A phenylalanine on one strand of gamma-BHC dehydrochlorinase, a bacterial enzyme, is the landmark of this site. Side chains from several helices of the starting minibinder, an 80-residue protein, gather around its ring.

Target sequence: MDKITEARLLAAADKEEIRDALYRYCRGIDRGDADMMKSAYHLDAIEHHGSFYDGPARDYCDFVIEHLTTVPMARHELTNILIELDGQSARVESYFLSYQRVNGRAADDFIGGRYLDRFSHRNGEWLIAERTIVFDWTGLVTFDEASPYAESFPRGSRDSEDPLYNY

Starting binder: DDDDEMEEELFDMLEDIFDNPFDEPEIKRRMREFRRKLKELGKKDQSRVLKVLRFLFKKVDKTDNPAVAEAAAEFLRFAF

A model of the two together, with the target as the first chain:
Amino acid sequence: MDKITEARLLAAADKEEIRDALYRYCRGIDRGDADMMKSAYHLDAIEHHGSFYDGPARDYCDFVIEHLTTVPMARHELTNILIELDGQSARVESYFLSYQRVNGRAADDFIGGRYLDRFSHRNGEWLIAERTIVFDWTGLVTFDEASPYAESFPRGSRDSEDPLYNY
Amino acid sequence: DDDDEMEEELFDMLEDIFDNPFDEPEIKRRMREFRRKLKELGKKDQSRVLKVLRFLFKKVDKTDNPAVAEAAAEFLRFAF
Repeated sequence: MDKITEARLLAAADKEEIRDALYRYCRGIDRGDADMMKSAYHLDAIEHHGSFYDGPARDYCDFVIEHLTTVPMARHELTNILIELDGQSARVESYFLSYQRVNGRAADDFIGGRYLDRFSHRNGEWLIAERTIVFDWTGLVTFDEASPYAESFPRGSRDSEDPLYNY
Repeated sequence: DDDDEMEEELFDMLEDIFDNPFDEPEIKRRMREFRRKLKELGKKDQSRVLKVLRFLFKKVDKTDNPAVAEAAAEFLRFAF
């Protein structure tokens, strides 16, 4: 294998590890798994979350998961993931769609935005060192709770009863 | 302890909003003032911001008032 081909394969492996960390964040927050959510971040990572929070990312993770009862369904989808590697660091832009059901409301939140992440490679791991949330829009969506499919398929949950944990 | 006074003022504002039968425009006005003061507190101490938001979420979780829950929705979106 020539040096150029080897470098390209190593870069591809780094990028796949970065994508996996992004997806661990999404699974963690969607399933109510604080440890999974935190596993995307370095211990000293910083989260810039709107005008109300600029602080330790892992404290933000605990705060979010602690309040699961007010948000019984959450879903995060990522697209257009663009990764720019630079030695032991990376800049990563991802687009997110977020769906959130909040108890007591007639419609669900539908939110679009971006994660602007600085990743770093430390101790053999590519993890988020700093995250900035960019807000694009919010809207409302209504889903049919009486759908025949809801009776015919396993239902997801934000706890250890989700089929994910025993399939 | 200016930070302690700011935090206590925010708790009092939330109790006023949740414990009184204000109409929707008044609830929205009070929530905007709460938002402004919370941002001011955040410039001084981020850990107090999370403490105040935890209190808000407990209030939202227990309320039967849909107008207050809807006005607080911005803060419930904090989880994205």

All structures and binding changes here come from a computational model, not from measurement. Each candidate is compared with the baseline, the best design so far, and edits always refer to the binder.

## Candidate 1

L38F+R54P+A73R is predicted to impair binding. No reliable pose emerges, so the cause is uncertain. In the baseline, L38 in helix 2 touches target F52, R54 in helix 3 forms a salt bridge with target E66, and A73 in helix 4 lies against target R105. Proline could disrupt helix 3, and the new arginine could repel target R105.

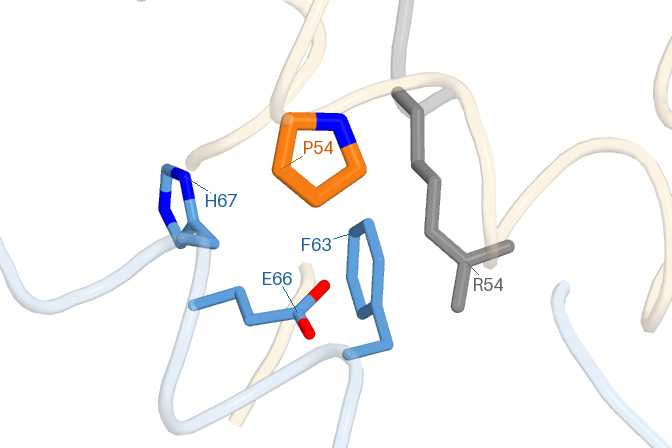
R54P near target F63, E66 and H67, with the old side chain gray, the new one orange and target residues blue. Dashes in these pictures mark polar contacts in a single prediction; some don't hold up in repeat predictions, and the text doesn't count them.

## Candidate 2

K39I+L76I+F78H leaves predicted binding about the same. I39 in helix 2 settles against target S51 and F52, which lysine only grazed. In helix 4, I76 still meets target V102, while the more polar H78 keeps target F52 but loses Y60 and F63. Gains and losses may cancel.

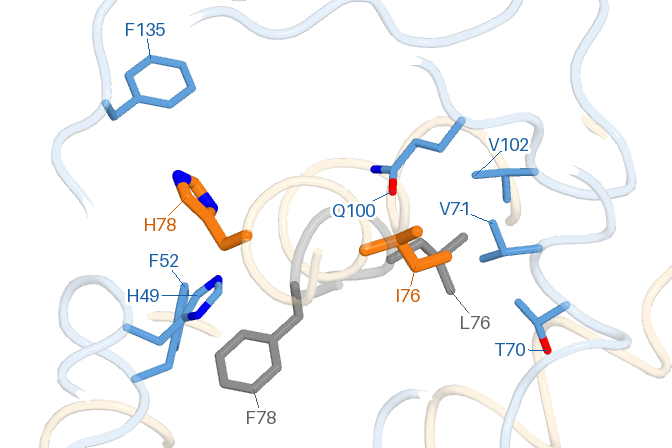
F78H and L76I near target H49, F52 and V102.

## Candidate 3

A69I+E70D, in helix 4, is predicted to improve binding. Alanine had no lasting contact, whereas I69 reaches target G104 and R105, and the shorter D70 preserves the salt bridge to that arginine. Added packing on this loop is a plausible cause, though neither edit is tested alone. Both enter the baseline.

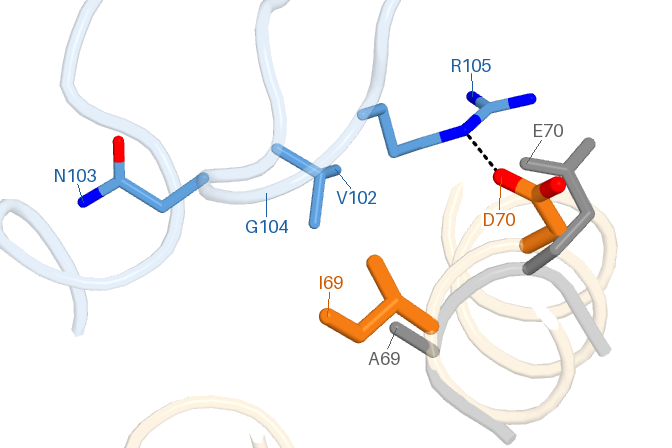
A69I and E70D beside target V102, G104 and R105.

## Candidate 4

K39I alone makes no real difference to predicted binding. Lysine and isoleucine both rest on target S51 here, so the hydrophobic replacement finds no new partner and is not kept.

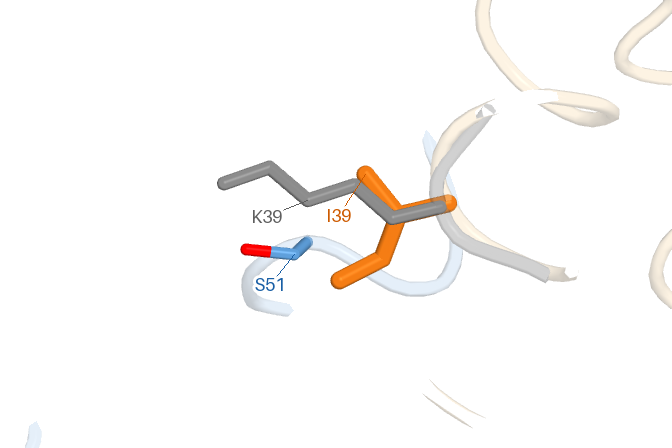
K39I next to target S51.

## Candidate 5

With K39I+A79I+F80I, the model predicts improved binding. I39 now touches target F52 as well as S51. At the end of helix 4, I79 packs against target I29 and V64, where alanine made only glancing contacts elsewhere. The terminal I80 lies on target H49 and F96, its backbone hydrogen-bonding to target Y25, Y60 and Y115.

Since K39I did little alone, a better fit of the last two residues is the likelier explanation. All three edits carry forward.

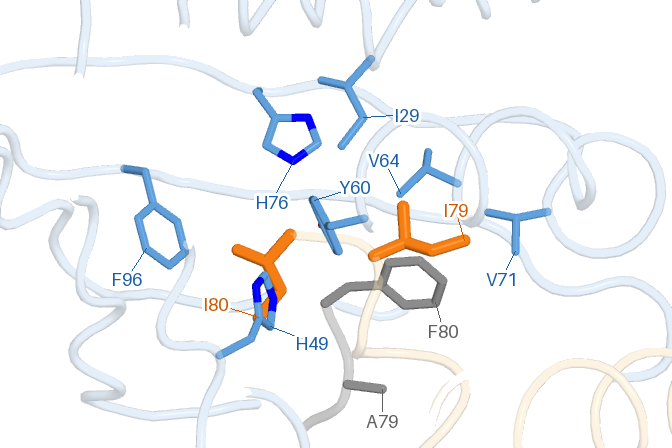
F80I and A79I among target I29, H49, V64 and F96.

## Candidate 6

L38E+F57L+I80M is predicted to impair binding severely. The charged E38 loses leucine's contact with target F52, and L57 in helix 3 no longer reaches target F63. M80 shifts toward target I29, V64 and V71, giving up the backbone bonds to the tyrosines. Any of these losses could contribute.

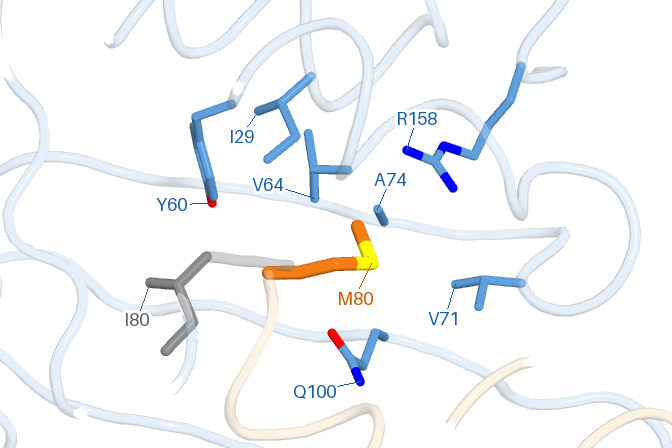
I80M near target I29, V64 and V71.

## Candidate 7

Predicted binding weakens with R54Q+I80H. Q54 replaces the salt bridge to target E66 with a neutral hydrogen bond and loses target F63. H80 keeps its backbone bonds but sets a polar ring against the hydrophobic target residues F96 and I111. Either may be a poorer match.

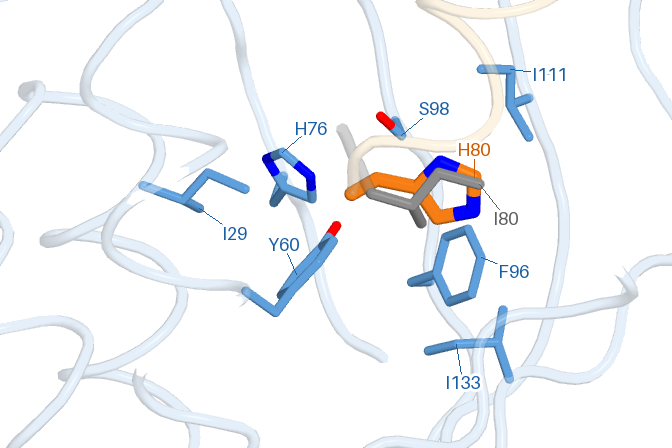
I80H near target F96 and I111.

## Candidate 8

I39V+L76M+I79T has little effect on predicted binding. V39 and M76 keep their predecessors' contacts. T79 loses target I29, but retains V64 and gains a hydrogen bond to target Q100, which may compensate. The baseline stands.

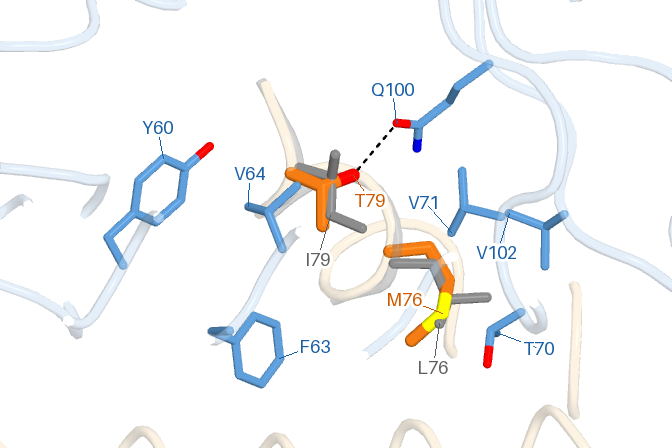
I79T and L76M near target V64, Q100 and V102.

## Candidate 9

L50M+R54Y, in helix 3, is expected to impair binding. M50 stays on target Y53 and F63 but loses D59. Y54 lies against target E66 and H67, yet has no charge with which to form the salt bridge. That loss echoes candidate 7, although a second edit again clouds the cause.

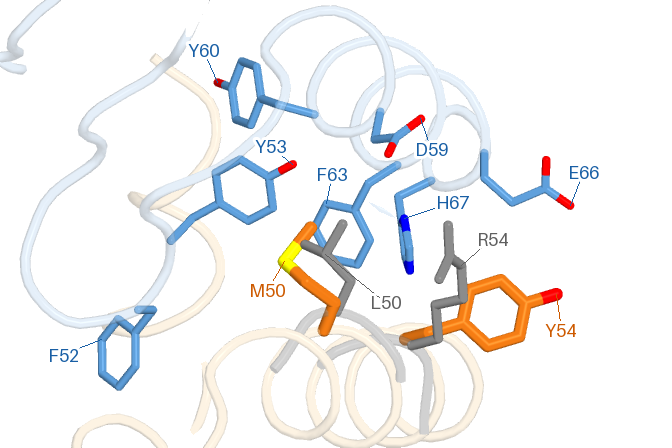
L50M and R54Y near target Y53, F63, E66 and H67.

## Candidate 10

Predicted binding holds steady with I39M+E74T, and neither is kept. M39 covers target S51 and F52 as isoleucine did. Position 74 in helix 4 merely brushes the target with either side chain, so it probably has little to gain or lose.

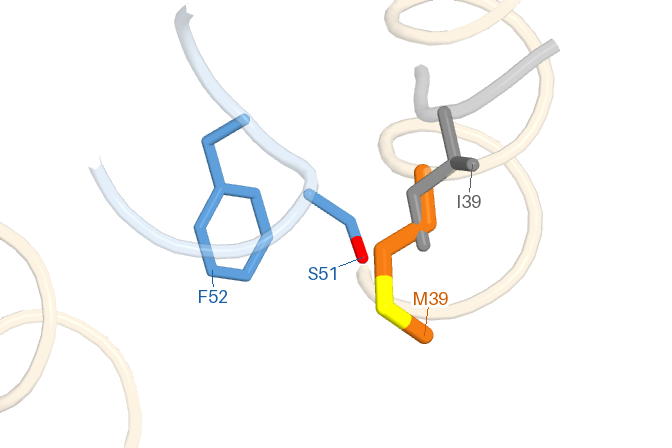
I39M beside target S51 and F52.

## Candidate 11

The single edit V49F, in helix 3, is predicted to impair binding. Both side chains touch target F52, but with the larger ring present, binder I39 loses that residue and binder Q46 loses a hydrogen bond to its backbone. The extra bulk seems to crowd out its neighbors.

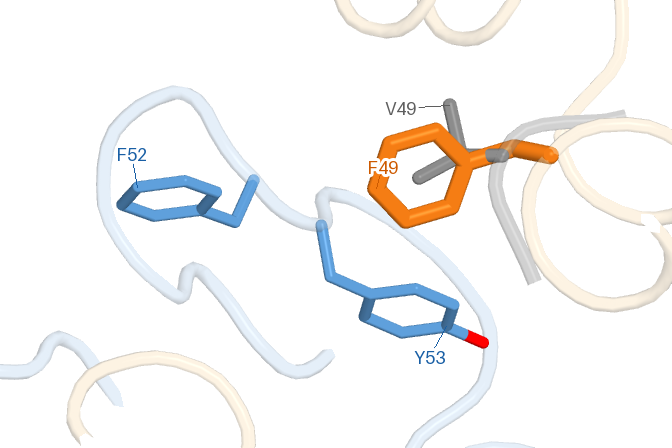
V49F beside target F52 and Y53.

## Candidate 12

For R54A+I79M, the prediction is impaired binding. Alanine keeps only target H67, forfeiting F63 and the E66 salt bridge. M79 moves from target I29 and V64 to Y60 and F63. The lost arginine is a reasonable suspect, but its effect is not isolated.

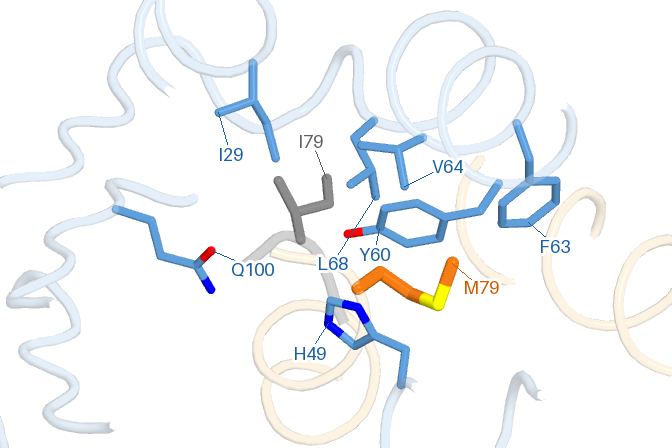
I79M among target I29, Y60, F63 and V64.

## Candidate 13

I79L is predicted to improve binding. Leucine leaves target I29 and V64 to pack on F52, and its backbone hydrogen-bonds to target Y60. Binder F78 also gains target F135 while losing H49 and Y53. Leucine branches farther from the backbone than isoleucine, which may let the helix end seat better. L79 joins the baseline.

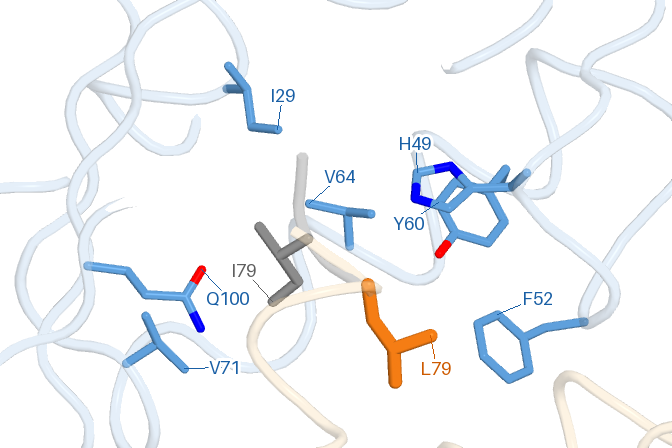
I79L among target I29, F52, Y60 and V64.

## Candidate 14

F75V+L79I impairs binding in the model. In helix 4, F75 lay against target F52, and the smaller valine has no lasting contact. I79 still reaches target F52 and Y60, but it reverses a favorable edit, so the missing ring cannot take all the blame.

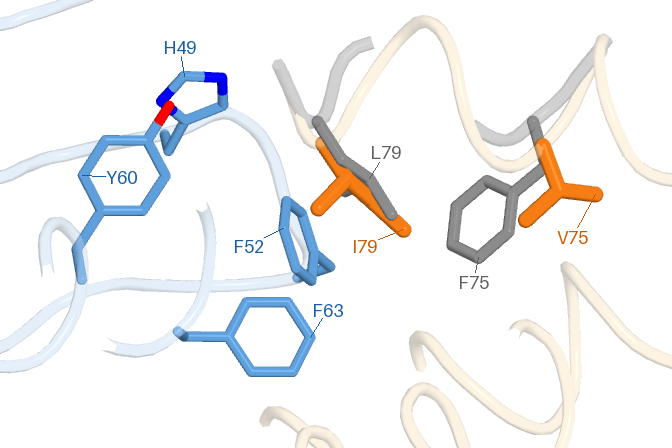
L79I and F75V near target F52, Y60 and F63.

## Candidate 15

Binding is predicted to suffer with D61N+R77K+L79I. D61 in helix 3 hydrogen-bonds to target T70, whereas the neutral N61 hardly touches that loop. K77 in helix 4 preserves arginine's salt bridge to target D109 and hydrogen bond to T138. The lost aspartate and the return to I79 are therefore the likelier causes.

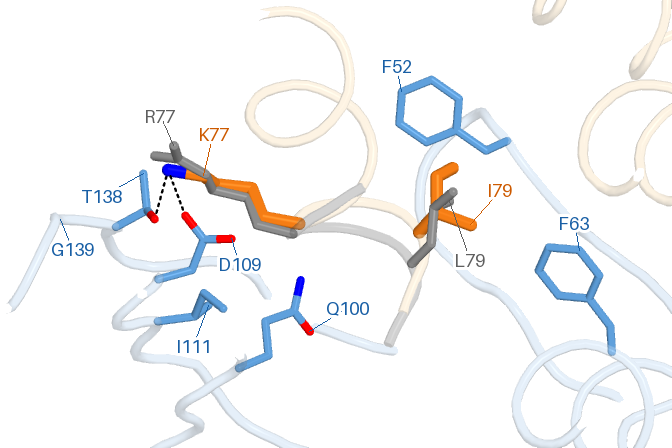
R77K and L79I near target F52, D109 and T138.

## Candidate 16

L79H is predicted to impair binding. Histidine abandons target F52 and Y60 for V64 and V71, and forms hydrogen bonds with target H76 and R158. These apparently do not repay the loss of leucine's fit against the aromatic residues.

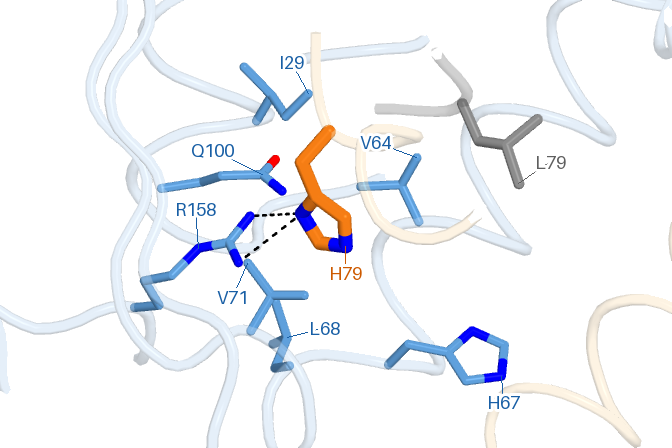
L79H near target V64, V71 and R158, with the old binder laid onto the new pose.

## Candidate 17

F34V, in helix 2, is predicted to impair binding sharply. Neither side chain makes lasting contact with the target, and only the packing of binder I80 on target I29 is lost, so the contacts do not explain the drop. F34 may support the binder's own fold.

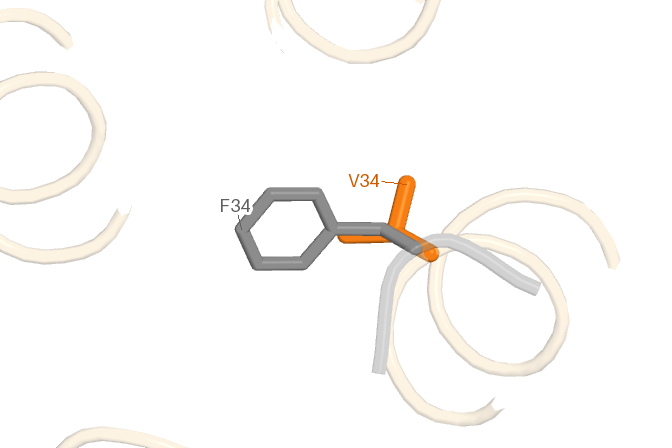
F34V, with no target residue close enough to be drawn.

## What the target wants

The best design is candidate 13, which differs from the start by K39I+A69I+E70D+A79L+F80I. Its interface is modelled with confidence, and it is predicted to bind far better than the starting design.

Final binder: DDDDEMEEELFDMLEDIFDNPFDEPEIKRRMREFRRKLIELGKKDQSRVLKVLRFLFKKVDKTDNPAVIDAAAEFLRFLI

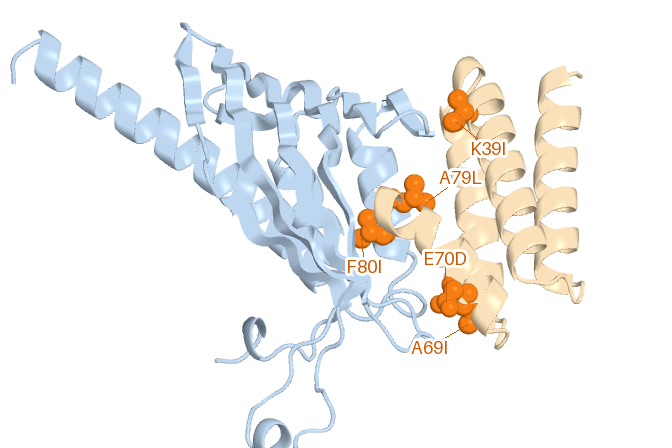
The final complex, with the target pale blue, the binder pale orange and side chains that differ from the start as orange spheres.

The predictions favor hydrophobic packing on the target's aromatic residues. Binder I39, F75 and L79 surround target F52, while binder L50, L53 and F57 cover target F63. Shape matters at position 79, where leucine outperforms isoleucine and histidine. Isoleucine at 69 and 80 also belongs to the favored combinations, whereas position 39 accepts several side chains.

Charged residues complete the modelled interface: binder R54 pairs with target E66, binder D70 with target R105, binder R77 with target D109, and binder D61 hydrogen-bonds to target T70. Every candidate that replaces R54 fares worse, though each carries other edits too.

The predictions argue against a bulky ring at binder position 49, histidine at 79 and, less directly, smaller side chains at 57 and 75. They also favor keeping F34, even though it makes no steady contact with the target.